# Substitutions in a minibinder against ribosomal protein bS6

The target is small ribosomal subunit protein bS6 from an unclassified Ignavibacteriota bacterium.

Target sequence: MAERRRYETTLIINAALEDQEIDAVVSKVTKYIEDNGGEVENIKNAGRRRLAYPINKKYNGCYVHIQFLASSEFQTIYNKFLILEDTILRHLNLDLPDAMIEYRKQRDLEAGKVSTEKVEEKS

Starting binder sequence: SYEYVIATVEPDGDTATITVEGETIEANLKTDDALEKLSEKGYYFDELNYDDDPVTADVLRIN

Predicted structure:
Amino acid sequence: MAERRRYETTLIINAALEDQEIDAVVSKVTKYIEDNGGEVENIKNAGRRRLAYPINKKYNGCYVHIQFLASSEFQTIYNKFLILEDTILRHLNLDLPDAMIEYRKQRDLEAGKVSTEKVEEKS
Amino acid sequence: SYEYVIATVEPDGDTATITVEGETIEANLKTDDALEKLSEKGYYFDELNYDDDPVTADVLRIN
Repeated sequence: MAERRRYETTLIINAALEDQEIDAVVSKVTKYIEDNGGEVENIKNAGRRRLAYPINKKYNGCYVHIQFLASSEFQTIYNKFLILEDTILRHLNLDLPDAMIEYRKQRDLEAGKVSTEKVEEKS
Repeated sequence: SYEYVIATVEPDGDTATITVEGETIEANLKTDDALEKLSEKGYYFDELNYDDDPVTADVLRIN
């Protein structure tokens, strides 16, 4: 089985959309990931937030984080797919190597905050 | 190893001027241009904080 890497996409979605429309955008993205051999591990809707500057004349965005496994070859077509989605104001595709995951855990512990991610579940 | 760094981001539409450790780059934020340019300088994005004023990015320096 080909080795897959862990990634995280941060989506900033037009917050003027209704909650059902935002959910549909997220489902379209997760379906695209899975249709192309990826596996979605976690979806976190961090909610609507003000933007310090307007993006495409929008002053609010809905932040959604998607963690998934996929091949590195998927990233090129995935970026193109995301760019063409009008409802997605910005996206950020990050590799999540083990070192980055460990860094994030240490940062969160120092801030007195416990991560809610299930990355370390034993099962 | 990695070292935590805060970069400032001055956006202008779909592009931005990103300043990290005294160096500036100009990059498109709608594509992966910023990730590529920062990676070439030995930085890895961790987080991009559009709700900060001014906008910031958390990056890790790779050494």

All structures here are model-generated, and every effect on binding is predicted from them rather than measured.

## Trial 1: D to L at position 32, Y to W at position 50

This pair scores below the starting design, which remains the parent sequence. The binder's D32 only grazes target N79, but its loop residue Y50 lies against target I12, Y53, I55 and R90 and forms a backbone hydrogen bond with A52. The variant cannot be placed with confidence. A larger ring may crowd that site, though the lost charge at 32 could also matter.

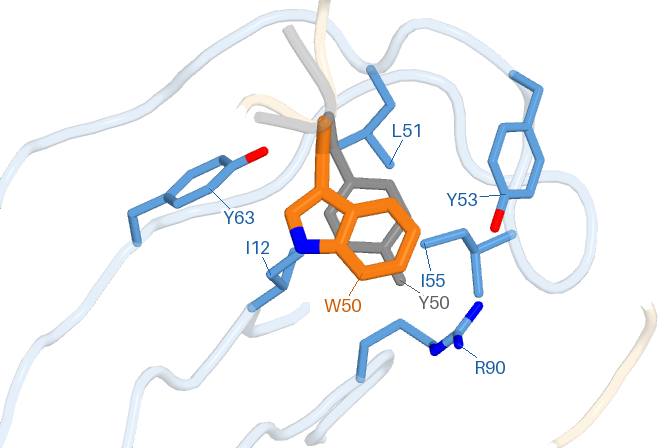
Y to W at position 50 near target I12, Y53, I55 and R90, with the old side chain gray, the new one orange and target residues blue. Only one of the repeated predictions is pictured each time, with dashes for its possible hydrogen bonds; the discussion ignores those that don't recur across predictions.

## Trial 2: Y to E at position 4, L to S at position 35

The variant is expected to be a much stronger binder and becomes the parent sequence. Strand residue Y4 rests on target Y103 and helix residue L35 on target L92, whereas E4 and S35 only brush Y103 and N93. Elsewhere, binder Y2 gains target M100, L29 gains R90, and the G13 backbone hydrogen-bonds to Y53. Removing two bulky groups may let the binder settle better, but neither substitution can be credited alone.

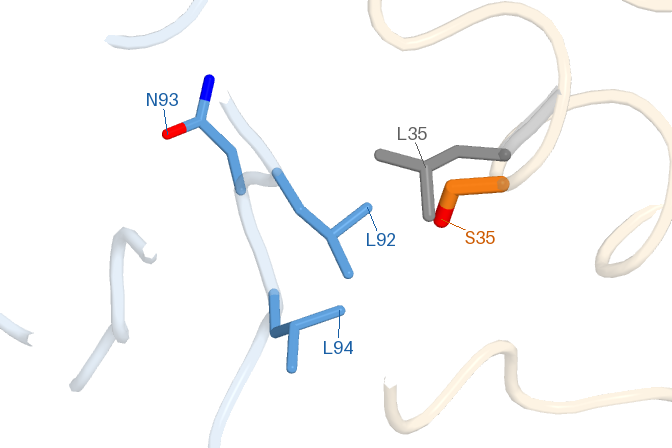
L to S at position 35, beside target L92, N93 and L94.

## Trial 3: Y to H at position 44, Y to I at position 50

The predicted effect is strongly negative. In strand 4, H44 keeps the tyrosine's hydrogen bond to the target D95 backbone and adds one to the side chain, while trading contact with L94 for D95 and P97. Binder I50 reaches target Y63 but gives up I55 and the hydrogen bond to R90. Binder G13 also loses its bond to target Y53. The shorter, branched isoleucine may fill the site less well than a ring.

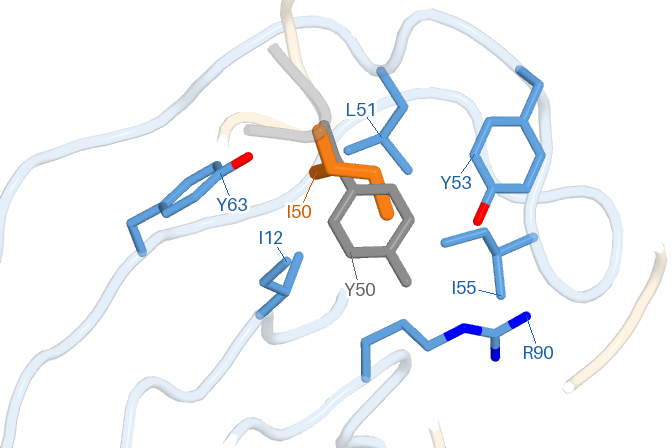
Y to I at position 50, among target I12, Y53, I55, Y63 and R90.

## Trial 4: K to S at position 30

This single substitution is predicted to be very harmful. The binder's loop residue K30 only skims target I83, R90 and H91, yet with serine no reliable binding arrangement emerges. Such light contacts do not explain so large a loss.

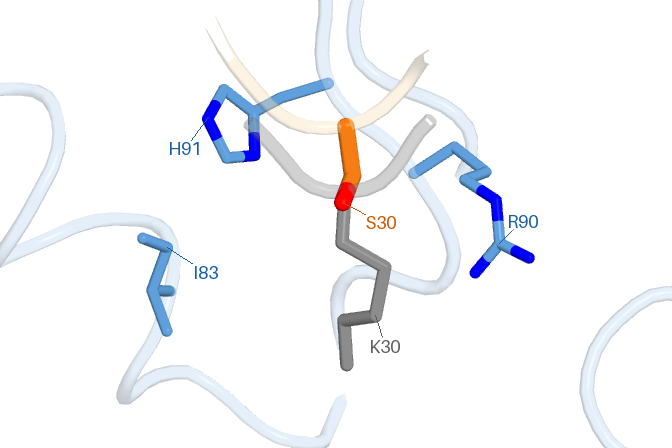
K to S at position 30, near target I83, R90 and H91.

## Trial 5: Y to K at position 2, D to K at position 51

The double lysine variant is a far poorer predicted binder. In the parent sequence, Y2 in the first strand covers target A99, M100 and Y103, and loop residue D51 forms a salt bridge with target R49. The variant's placement is uncertain. It loses an aromatic face against a helix and puts a positive charge beside an arginine, and either could be responsible.

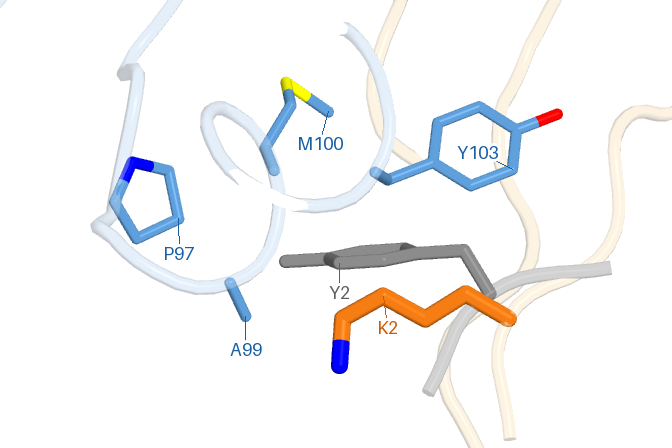
Y to K at position 2, by target P97, A99, M100 and Y103.

## Trial 6: L to W at position 60

Tryptophan here scores far below the parent sequence. Like leucine, it sits in strand 5 against target M100 and Y103. However, binder D46 loses its salt bridge to target R107, and binder Y50 and V55 both come away from target Y53. The extra bulk probably shifts the binder enough to disturb distant contacts.

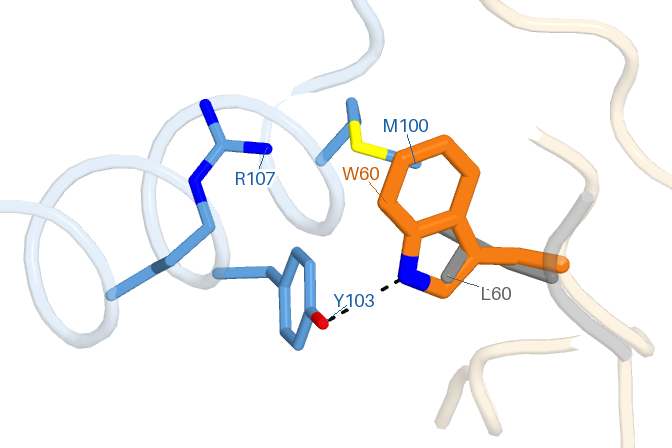
L to W at position 60, with target M100, Y103 and R107.

## Trial 7: F to W at position 45, E to L at position 47, D to N at position 51

Together these are expected to give a much weaker binder. In the binder's fourth strand, F45 leans on target L92 and E47 hardly reaches it, while D51 pairs with target R49. The variant has no trustworthy placement. Crowding at L92 and neutralizing the arginine's partner are both plausible causes.

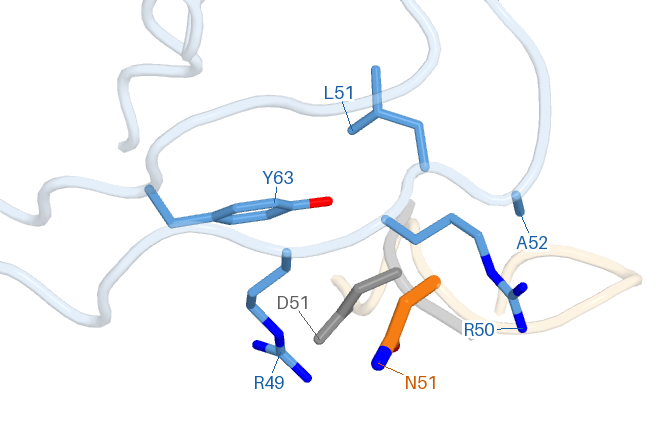
D to N at position 51, near target R49, R50 and A52.

## Trial 8: D to A at position 46, L to I at position 48

The pair is predicted to be very harmful. Binder D46, in strand 4, forms salt bridges with target R104 and R107, while L48 has no consistent partner. The variant finds no dependable position on the target. Alanine cannot pair with either arginine, which makes it the likelier cause, although this trial does not isolate it.

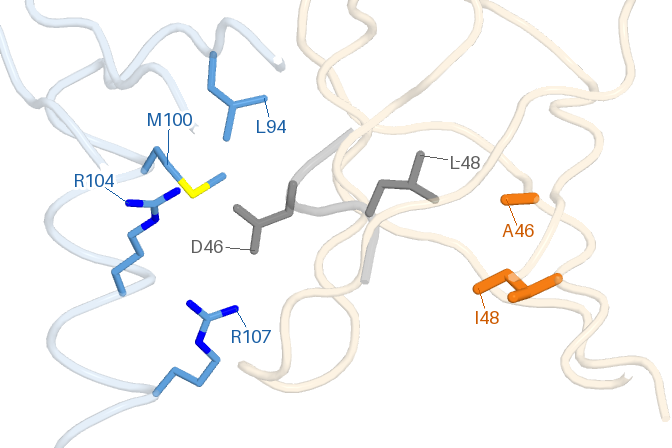
D to A at position 46 and L to I at position 48, laid onto the parent sequence's pose, with target L94, M100, R104 and R107.

## Trial 9: D to Y at position 14, L to A at position 60

This variant falls far below the parent sequence and cannot be confidently positioned. Tyrosine removes the charge that loop residue D14 offers target R90, and alanine is probably too short to replace L60 against target M100 and Y103. Alongside trial 6, this hints that position 60 suits a medium-sized hydrophobic residue, though the lost salt bridge could account for the result.

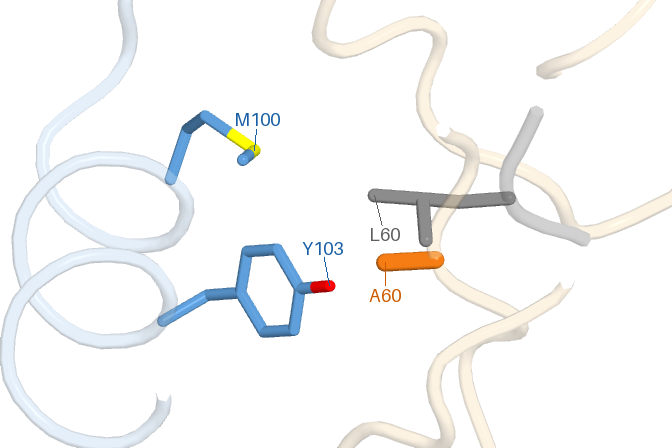
L to A at position 60, facing target M100 and Y103.

## Trial 10: L to Q at position 29, T to S at position 31

The predicted effect is negative and large. These binder loop residues supply nonpolar contact, L29 with target R90 and T31 with target I83. Glutamine is more polar and serine lacks threonine's methyl group, so both contacts may suffer, but the modelled complex is too uncertain to show it.

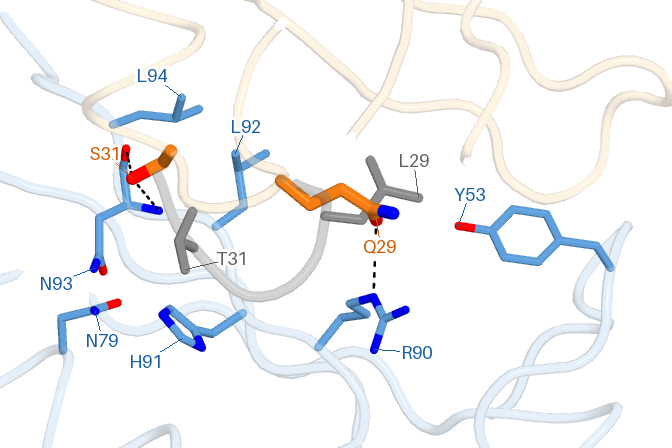
L to Q at position 29 and T to S at position 31, near target N79, R90, H91 and L92.

## Trial 11: D to Q at position 14, T to Y at position 31

The result is a far poorer predicted binder, with no clear placement. Glutamine can hydrogen-bond but cannot reproduce binder D14's salt bridge to target R90, and tyrosine may be too large for the space T31 occupies beside target I83. Both trials that remove D14 fare badly, although each carries a second substitution.

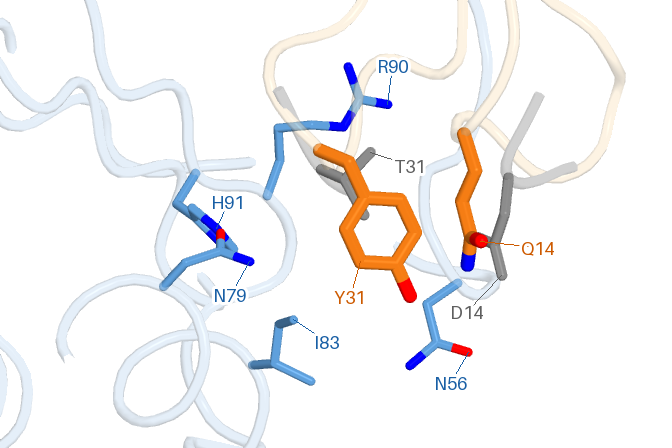
T to Y at position 31 and D to Q at position 14, with target N79, I83 and R90.

## Trial 12: Y to E at position 44, F to L at position 45, D to S at position 52

This combination scores above the parent sequence and replaces it. Binder E44 keeps contact with target M100 but drops the tyrosine's contact with L94 and hydrogen bond to the D95 backbone. Binder L45 still meets target L92, and S52, like the aspartate, only brushes target A52. Binder Y50 gains a backbone hydrogen bond to target Y63 and loses its bond to R90, while G13 loses its bond to Y53. These contacts do not readily explain the gain, though smaller side chains may let strand 4 sit more comfortably.

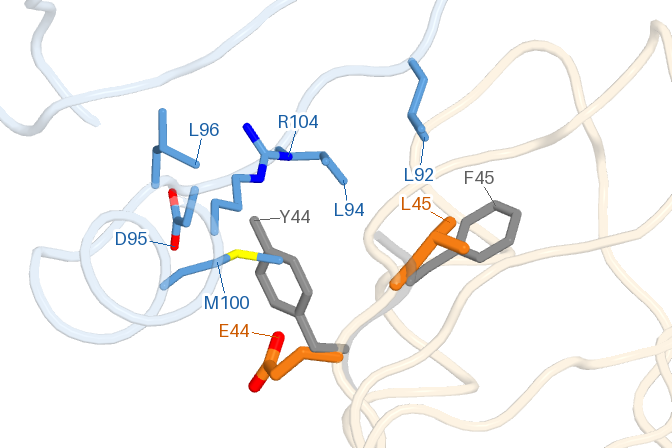
Y to E at position 44 and F to L at position 45, against target L92, L94, D95 and M100.

## Trial 13: D to L at position 32, E to L at position 44

The two leucines are expected to make a much weaker binder. Binder L32 exchanges a hydrogen bond to target N79 for contact with Y7, Q75, N93 and L94, and L44 extends from target M100 to P97 and A99. Other contacts also appear, but binder D14 loses its salt bridge to target R90, D51 leaves R49, and Y2 leaves M100. The new hydrophobic contacts may pull the binder away from more valuable ones.

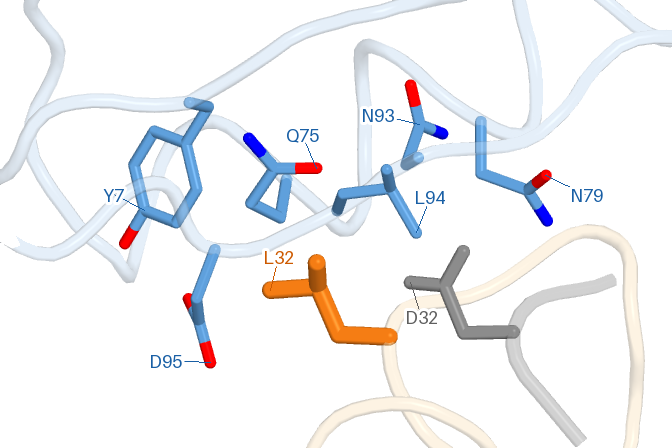
D to L at position 32, among target Y7, Q75, N79, N93 and L94.

## Trial 14: L to W at position 45, Y to F at position 50

These substitutions are predicted to be very harmful. Binder W45 touches target L92 just as leucine does, gaining no partner for its bulk. Binder F50 keeps the backbone hydrogen bonds to target A52 and Y63 but, lacking the hydroxyl, no longer reaches I55. The bond from binder D32 to target N79 also disappears. Either substitution could carry the penalty.

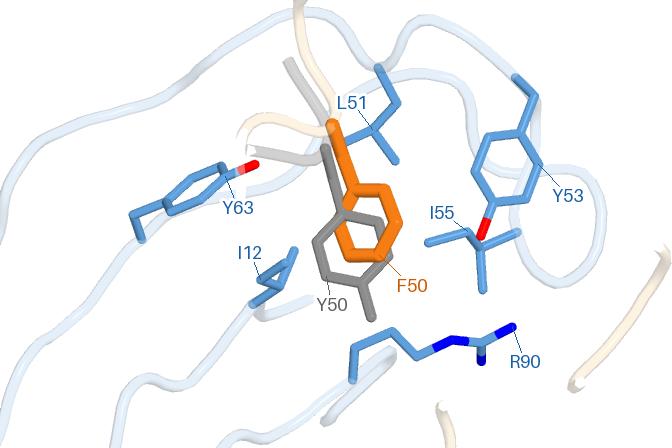
Y to F at position 50, with target I12, Y53, I55, Y63 and R90.

## Trial 15: L to F at position 45

Restoring phenylalanine scores far below the parent sequence. The ring touches target L94 as well as L92, and binder Y50 picks up target L51, but binder D32 again loses target N79. Because the substitution stands alone, it shows a predicted preference for leucine in this background, perhaps because an aromatic ring is too bulky here.

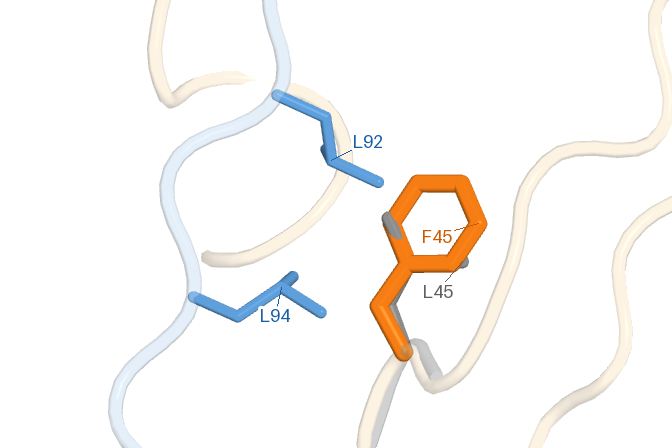
L to F at position 45, beside target L92 and L94.

## Trial 16: P to L at position 11, S to R at position 39

The predicted effect is positive, and both substitutions enter the parent sequence. Binder P11, in the first strand, lies on target Y53, whereas L11 makes no lasting contact. In the binder's helix, S39 has no regular partner, but R39 forms a salt bridge with target D95 and a hydrogen bond to its backbone. Binder K30 now engages target N79 and I83, and E4 meets Y103, while D32 loses N79 and Y50 loses Y53. The new charge pair is an appealing explanation, but it is not tested alone.

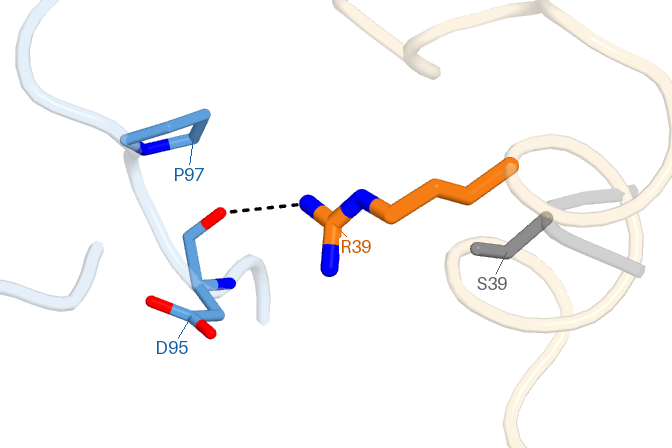
S to R at position 39, near target D95 and P97.

## Trial 17: L to I at position 48

This variant is a better predicted binder and is carried forward. Binder L48 rests on target L92, while I48 only skims L92 and Y63, so the contacts do not explain the gain. Isoleucine's preference for strands may help. The result also points toward the loss of D46 as the problem in trial 8, although the parent sequence differs.

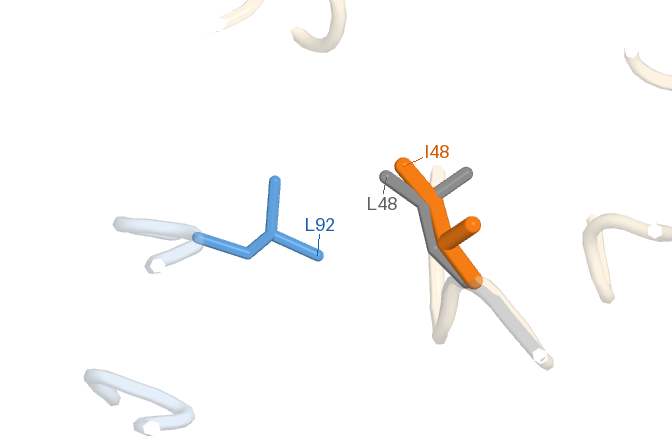
L to I at position 48, next to target L92.

## The best design and what the target favors

The design from trial 17 is the best overall and is expected to be a much stronger binder than the start, with a confidently modelled interface. It carries E4, L11, S35, R39, E44, L45, I48 and S52.

Final binder sequence: SYEEVIATVELDGDTATITVEGETIEANLKTDDASEKLREKGYELDEINYDSDPVTADVLRIN

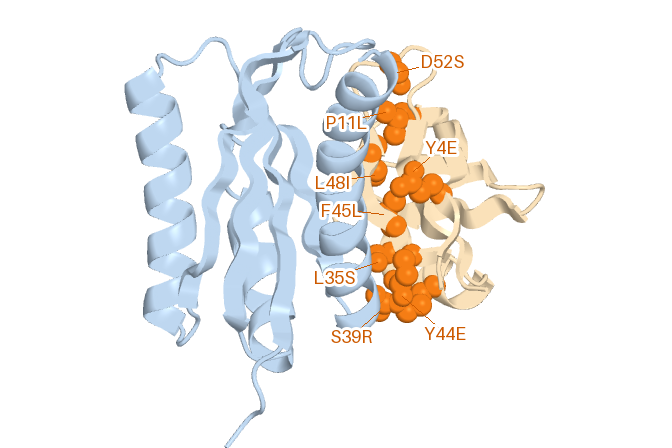
The final complex, with the target pale blue, the binder pale orange and side chains that differ from the start as orange spheres.

The predictions favor acidic binder residues facing the target's arginines: D14 at R90, D46 at R104 and R107, and D51 near R49. Every variant removing one fares much worse, though always with other substitutions present. Binder R39 suits target D95, retaining the backbone hydrogen bond in the final model, and a long K30 is preferred to serine near target N79 and I83.

The favored nonpolar contacts are binder Y2 and L60 on the target helix bearing M100 and Y103, and L45 on target L92 and L94. Binder Y50 is worth keeping against target I12, I55 and R90, with backbone hydrogen bonds to A52 and Y63, while binder D53 and V55 cover target Y53.

The predictions argue against aromatic bulk at binder position 45 and tryptophan at 60 and, less directly, against leucine at 32 or replacing Y50. Added contact alone is a poor guide on this target, which appears to favor modest hydrophobic side chains that leave the surrounding charge pairs intact.